Side-chain edits in a nanobody designed against a Truepera HigB toxin

The target is a HigB family toxin from a type II toxin-antitoxin system of Truepera. Its site spans helices and strands, where arginine and lysine side chains lie alongside aromatic ones. Computation, rather than experiment, underlies every structure and binding outcome described here.

The target sequence is: MNVVAPRTLRAFWEKHPHAETPLRDWLKLMQGSSFTNFSKLREVFPSADYVAAQELSIFNIGGNKYRLVTFIRYTSQTVFIKRVMTHAEYTRWNAQRRP

The starting nanobody, numbered sequentially rather than by an antibody scheme, is: DVQLVESGGGLVQAGGSLRVSCAASGRTISDLVMGWFRQAPGKEREFVAAIRGRSGSTYYADSVKGRFTISRDSAKNTVYLQMNSLKPEDTAVYYCAADDNLDADVGVIAVLYDYWGQGTQVTVSS

Structure prediction before any mutation:
């Protein structure tokens, strides 16, 4: 799949060096894969979560340490990176969002 | 926590110009990426332009390059979209959007923006 905005990953691991290896591993696996839907994606990423209201796909990175929020357009095989956060940052961000 | 209010929409003849404005409150635009999207009837919202509030770096959809200019006035906490050489296909509701993730690349799809205005109608007559 084509991953858009890889700079977002680099900006995050420059501040959080322990995130680099798990984010690079995620990127390599995502770029080497072709998923037709979220169900197929979950066969490779069993802990991934889908937020239907916003059409967001959320990945656990480095165990429970980091959250990677994406939007996936399956028709164009494109993954947009919305945010990468620590678990604490994700909890705050998710709590303050409004539909 | 960010509120956005668009204004300046209206009816204009093809070839004409119009400026729309987006007043932000709750946060300074220097801490945001500000964007314009538009939606024609029966179509999805499409990216028009964006500006990084701090650096002033600008981004445009190919369909508007050379005709539209995004700018900001930090003192008024406002962004503008100057639309020149308007065409009937520019007819849409124009939405202001904001994203507070300054470390991200500028988003070119609507889902990447957390904050939205209510929109302002722009109608270009032939």
């Amino acid at each position: 799949m084509n991953v858009v905005a890889p700079r977002t990953l680099r900006a995050f691991w420059e501040k959080h060096p322990h995130a680099e290896t798990p984010l690079r591993d995620w990127l390599k696996l995502m770029q080497g894969s072709s998923f037709t839907n979220f169900s197929k994606l979950r066969e490779v990423f069993p802990s991934a979560d889908y937020v239907a209201a916003q059409e967001l796909s959320i990945f656990n990175i480095g165990g429970n340490k980091y959250r990677l929020v994406t939007f996936i357009r399956y028709t164009s095989q494109t993954v947009f990176i919305k945010r990468v956060m620590t678990h604490a940052e994700y909890t705050r961000w998710n709590a303050q969002r409004r539909p | 926590d960010v509120q956005l209010v668009e204004s300046g929409g209206g009816l204009v003849q093809a070839g004409g110009s119009l400026r729309v404005s987006c007043a932000a409150s709750g946060r300074t635009i220097s801490d945001l990426v500000m964007g314009w999207f538009r939606q024609a009837p029966g179509k999805e919202r499409e990216f028009v332009a964006a500006i990084r509030g701090r650096s002033g770096s600008t981004y445009y959809a190919d369909s508007v390059k050379g005709r539209f200019t995004i700018s900001r006035d930090s003192a008024k906490n406002t962004v503008y979209l100057q639309m020149n050489s308007l065409k009937p296909e520019d007819t849409a509701v124009y939405y202001c959007a904001a994203d507070d993730n300054l470390d991200a690349d500028v988003g070119v799809i609507a889902v990447l923006y957390d904050y939205w205005g209510q929109g302002t109608q722009v109608t270009v007559s032939s």

The starting binder engages mainly through its third complementarity-determining region, CDR3. Aspartates in this loop pair with target R7, K15, K82 and R83, while aliphatic residues rest against target F71 and F80. Each mutant is made from, and compared with, the best design so far.

For this binder, V111W is predicted to hinder binding. Binder V111 lies against target F71 and forms a backbone hydrogen bond with target K82. The mutant cannot be placed reliably on the toxin, perhaps because tryptophan is too bulky here, and valine stays.

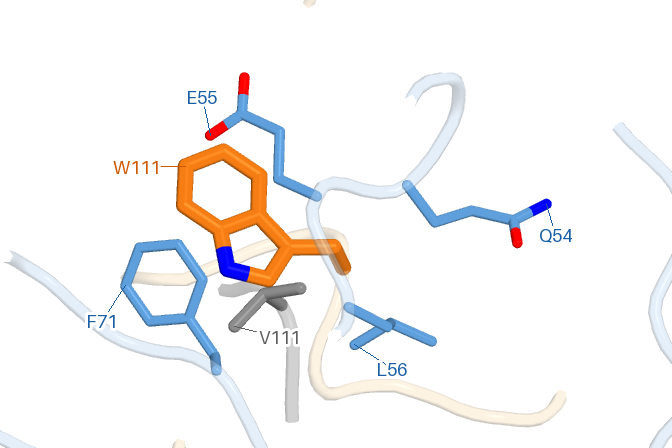
V111W is shown near target Q54, E55, L56 and F71, with the old side chain gray, the new one orange and target residues blue. Here and below, any dashes link polar atoms that lie close in one sampled model; the description keeps to bonds found in a majority of the models.

The L112I mutant is predicted to bind less tightly than the best design so far. Binder L112 contacts target F80 and K82 and makes a backbone hydrogen bond to the latter. Isoleucine yields no dependable complex, suggesting that branching nearer the backbone fits poorly despite similar hydrophobicity. The edit is dropped.

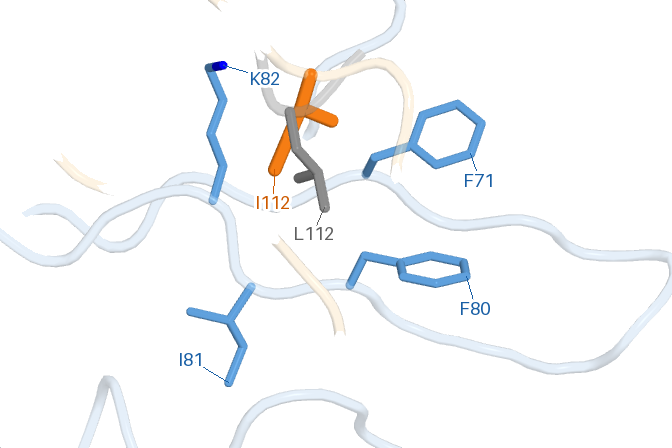
L112I is laid onto the earlier pose beside target F71, F80 and K82.

With L112I/D114G, predicted affinity falls sharply. Beyond the leucine edit, glycine removes a carboxylate that pairs with target K82 and R83 and hydrogen-bonds to W93. The binding mode is uncertain, but a larger loss than with L112I alone suggests that binder D114 matters. Neither edit is kept.

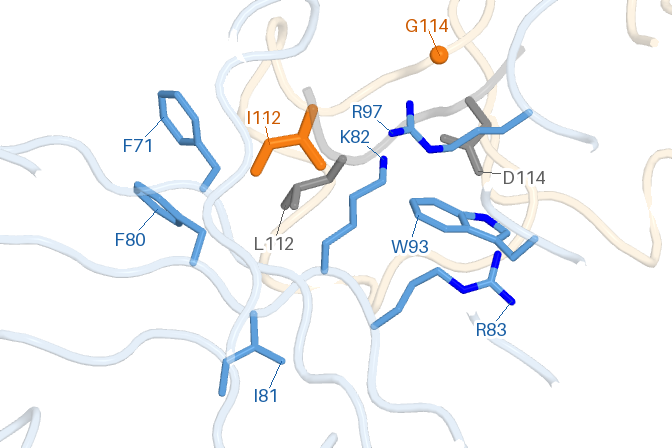
L112I/D114G is shown with target F71, F80, K82, R83 and W93.

D99A/I109L merits a look because it greatly impairs modelled binding. Alanine cannot form the salt bridge from binder D99 to target R83, and leucine reshapes a side chain that meets target F71 and F80. With no reliable structure, and neither edit tested alone, the blame cannot be divided. Both are discarded.

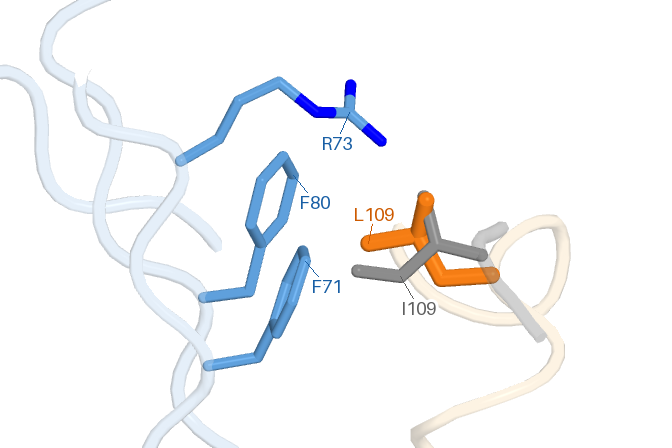
I109L is shown beside target F71, R73 and F80.

In this nanobody, I109T is expected to hinder binding. Threonine retains isoleucine's branching but is smaller and polar, probably a poor match for the rings of target F71 and F80. The mutant's placement is unresolved, and isoleucine remains.

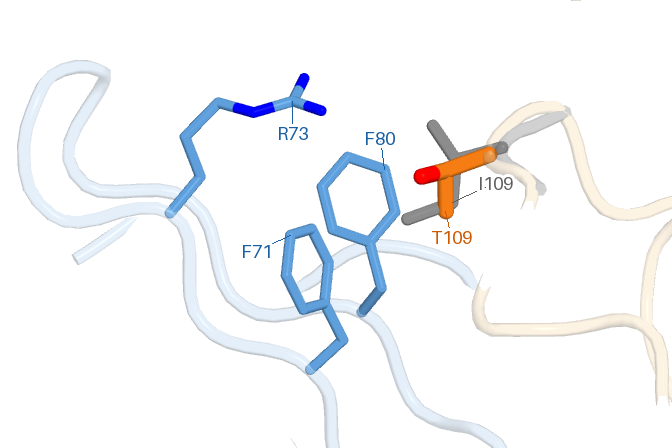
I109T is shown beside target F71, R73 and F80.

The N101D/D114W mutant is predicted to bind far less tightly than the best design so far. Binder N101 hydrogen-bonds to the backbone of target K82 and leans on R83, while binder D114 pairs with both. Trading that acid for a bulky ring may be costly, but the complex is uncertain and either edit could be responsible. Neither is retained.

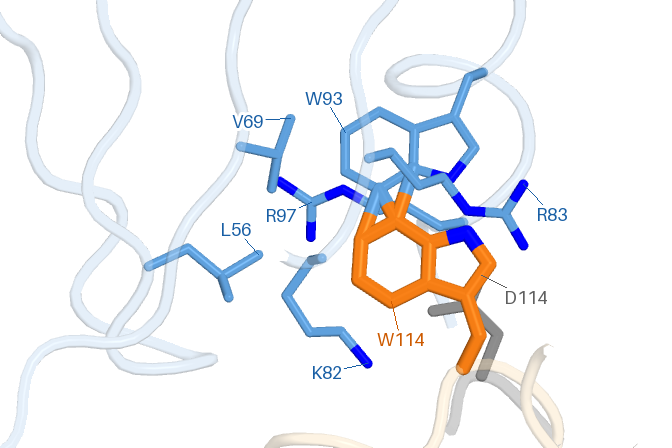
D114W is shown among target L56, K82, R83, W93 and R97.

With D103G, computed affinity worsens. Binder D103 touches target A11 and forms a salt bridge with K15. Glycine removes that side chain and adds flexibility, which may explain why no convincing arrangement emerges. Aspartate stays.

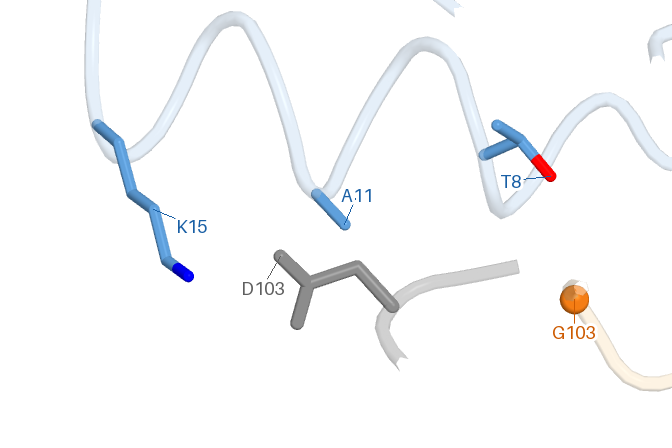
D103G is laid onto the earlier pose near target T8, A11 and K15.

D100S/L112D is of interest because it severely impairs predicted binding. Serine removes a charged partner of target R83, while aspartate puts a charge where leucine lay against target F80 and K82. Either could hurt, and there is no trustworthy pose to consult. The starting design stands.

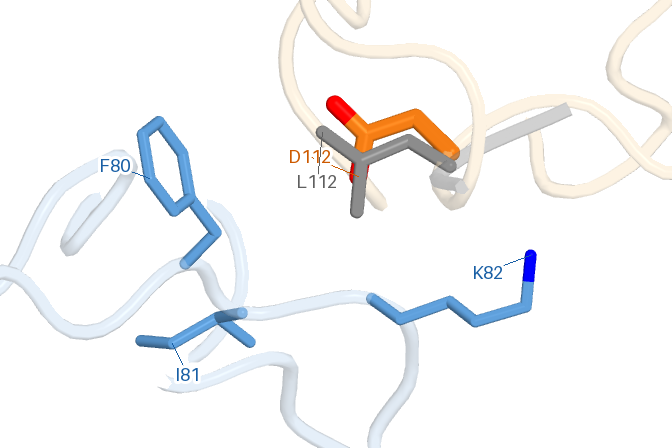
L112D is laid onto the earlier pose beside target F80, I81 and K82.

For this binder, D105Q is predicted to be roughly neutral. Glutamine keeps the contact with target A5, loses the packing and salt bridge with R7, and gains a backbone hydrogen bond to T8. These changes may offset one another. The edit is not carried forward.

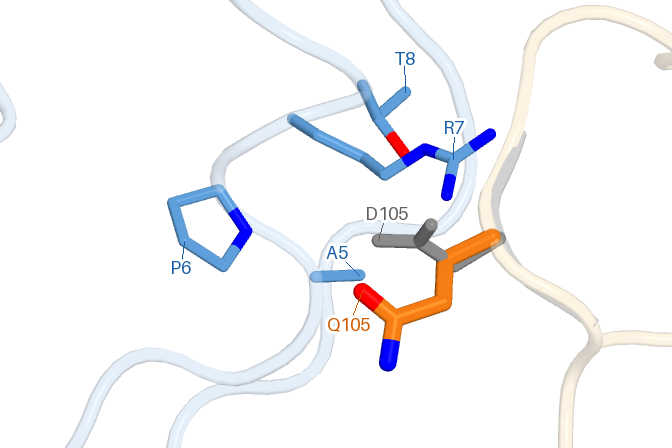
D105Q is shown with target A5, P6, R7 and T8.

The A104E mutant is predicted to bind far more tightly than the best design so far, and replaces it. Alanine only grazes target R7 and T8, and glutamate scarcely reaches R7, but the pose shifts. Binder D99 switches from target R83 to K82, binder L102 settles against K82, and binder D103 gains target A5 while losing its salt bridge to K15. Binder R52 also no longer sits close to the like-charged target R7. The benefit plausibly comes from this rearrangement and from added negative charge near a basic surface.

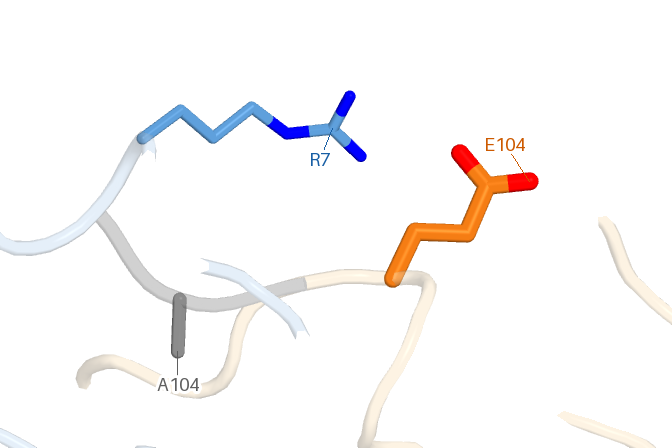
A104E is shown near target R7, with the old binder laid onto the new pose.

With D103N, predicted affinity drops steeply. In the shifted pose, binder D103 rests on target A5 and R7 and forms a salt bridge with R7. Asparagine preserves the packing but offers only a hydrogen bond. Since the shapes are so similar, charge appears to be what counts, and aspartate is retained.

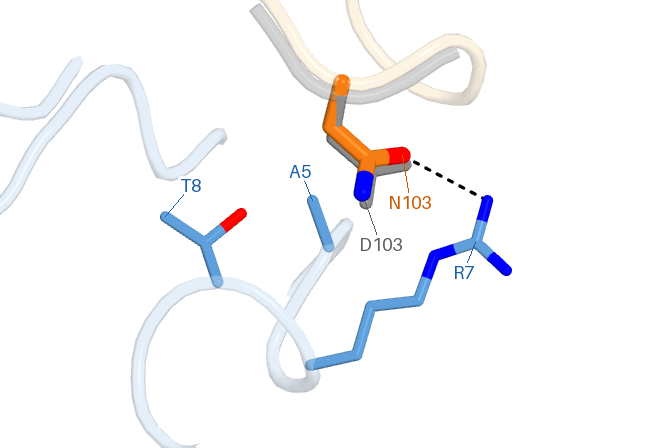
D103N is shown with target A5, R7 and T8.

M34I/V111P merits a look because it improves modelled binding. Binder position 34, in CDR1, makes no lasting target contact before or after. Proline keeps valine's contact with target F71 and adds a backbone hydrogen bond to Q54, which also gains bonds from binder Y113 and D114. Proline may steady a useful loop shape, though neither edit is tested alone. Both are carried forward.

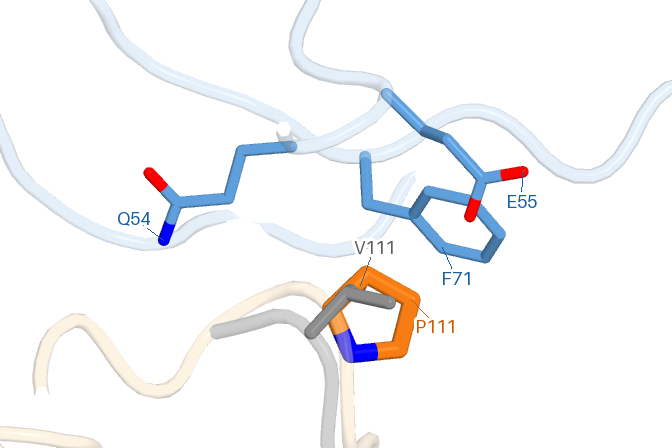
V111P is shown beside target Q54, E55 and F71.

In this nanobody, Y115L is expected to hinder binding severely. Binder Y115 merely brushes target Q96, yet the mutant has no well-defined placement. The contacts do not explain this, although tyrosine might support the loop's conformation. The edit is dropped.

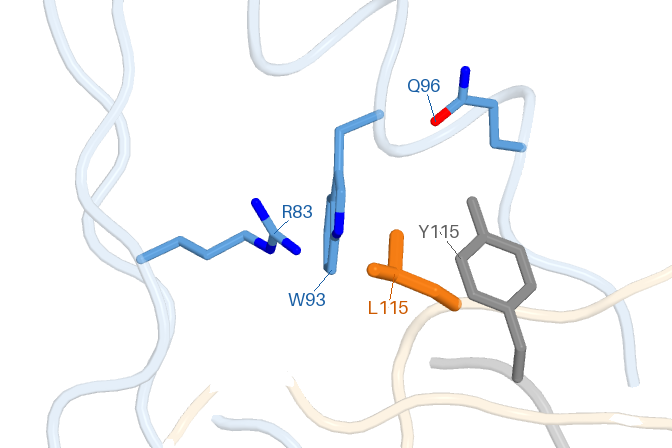
Y115L is shown near target R83, W93 and Q96.

The I109V mutant is predicted to bind about as well as the best design so far. Valine still meets target F71 and F80, and binder E104 gains a salt bridge with target R7. Set beside the earlier threonine mutant, this suggests that the position tolerates a smaller side chain if it stays nonpolar. The edit is not adopted.

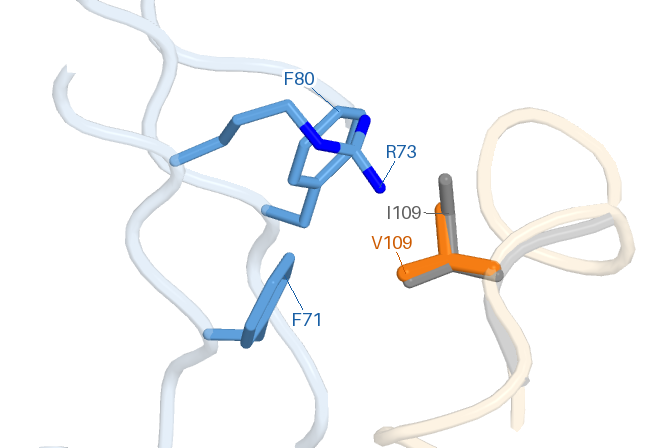
I109V is shown beside target F71, R73 and F80.

With V108W, computed affinity is essentially maintained. Binder V108 has no persistent partner on the toxin, whereas tryptophan reaches target F80. An added contact thus need not bring a net benefit, and valine stays.

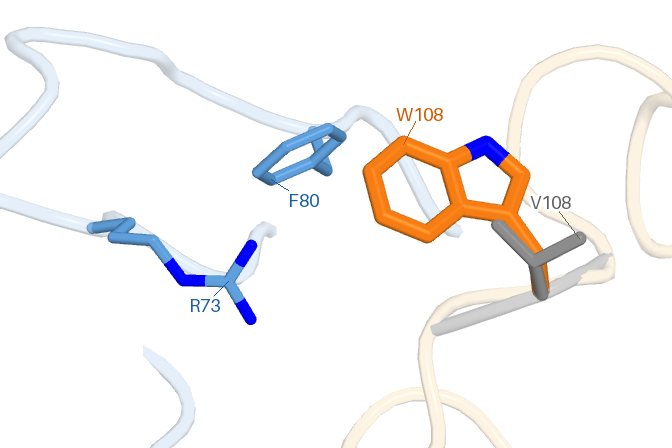
V108W is shown with target R73 and F80.

D99E is of interest because it impairs predicted binding. Both acids form a salt bridge with target K82, so the contacts alone give no explanation. The longer glutamate may fit the loop less comfortably, and it is not kept.

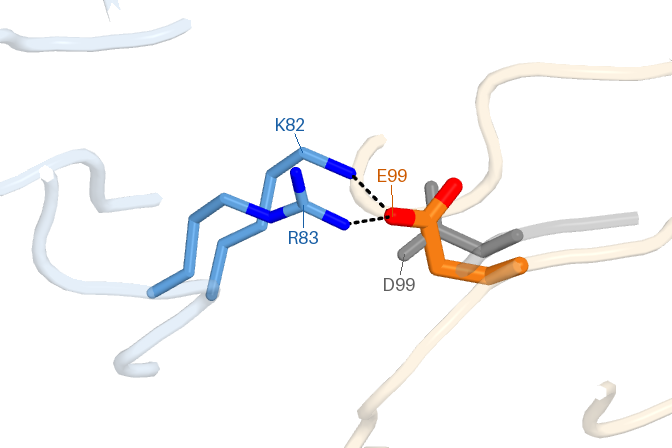
D99E is shown beside target K82 and R83.

For this binder, G107V is predicted to help binding, and it is kept. Neither residue touches the target consistently. Binder E104 gains a salt bridge with target R7, but that also appeared with I109V without benefit, so it is unlikely to be the whole explanation. Valine may also restrict the loop's flexibility.

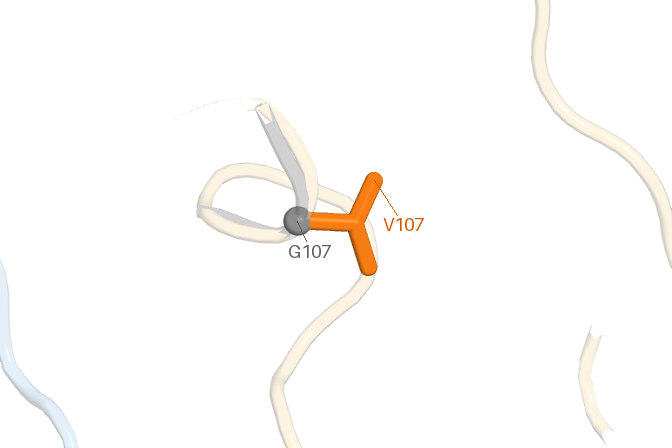
G107V is shown with no target residue close enough to be drawn.

The best design overall carries M34I/A104E/G107V/V111P. It has a confidently modelled interface and is predicted to bind far better than the start.

Its sequence is: DVQLVESGGGLVQAGGSLRVSCAASGRTISDLVIGWFRQAPGKEREFVAAIRGRSGSTYYADSVKGRFTISRDSAKNTVYLQMNSLKPEDTAVYYCAADDNLDEDVVVIAPLYDYWGQGTQVTVSS

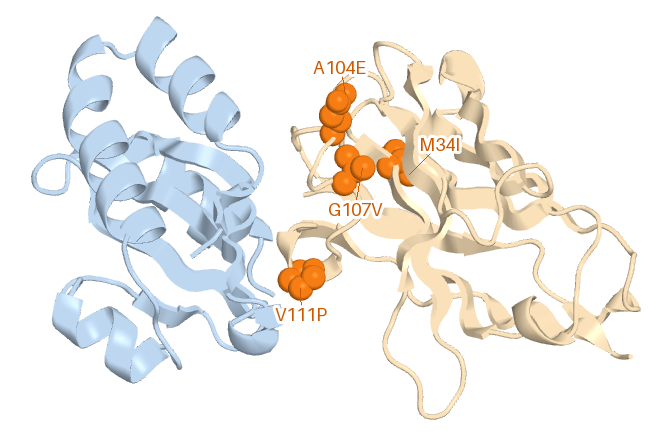
The final complex is shown with the target pale blue, the binder pale orange and side chains that differ from the start as orange spheres.

The predictions favor an acidic CDR3 with a closely fitted hydrophobic stretch. Binder D103, E104 and D105 pair with target R7, binder D99 and D114 with target K82, and binder D100 with target R83. Charge appears especially important at 103 and less so at 105, while aspartate is preferred to glutamate at 99. Binder V106, I109, P111 and L112 together cover target F71 and F80, with isoleucine or valine suiting 109 and leucine suiting 112. Binder P111, Y113 and D114 add hydrogen bonds to target Q54, although proline is assessed only alongside M34I. Valine at 107 and tyrosine at 115 are favored despite little direct contact. The predictions argue against tryptophan at 111, threonine at 109, isoleucine at 112, leucine at 115, and removing the acid at 103 or, on the evidence of double mutants only, at 114.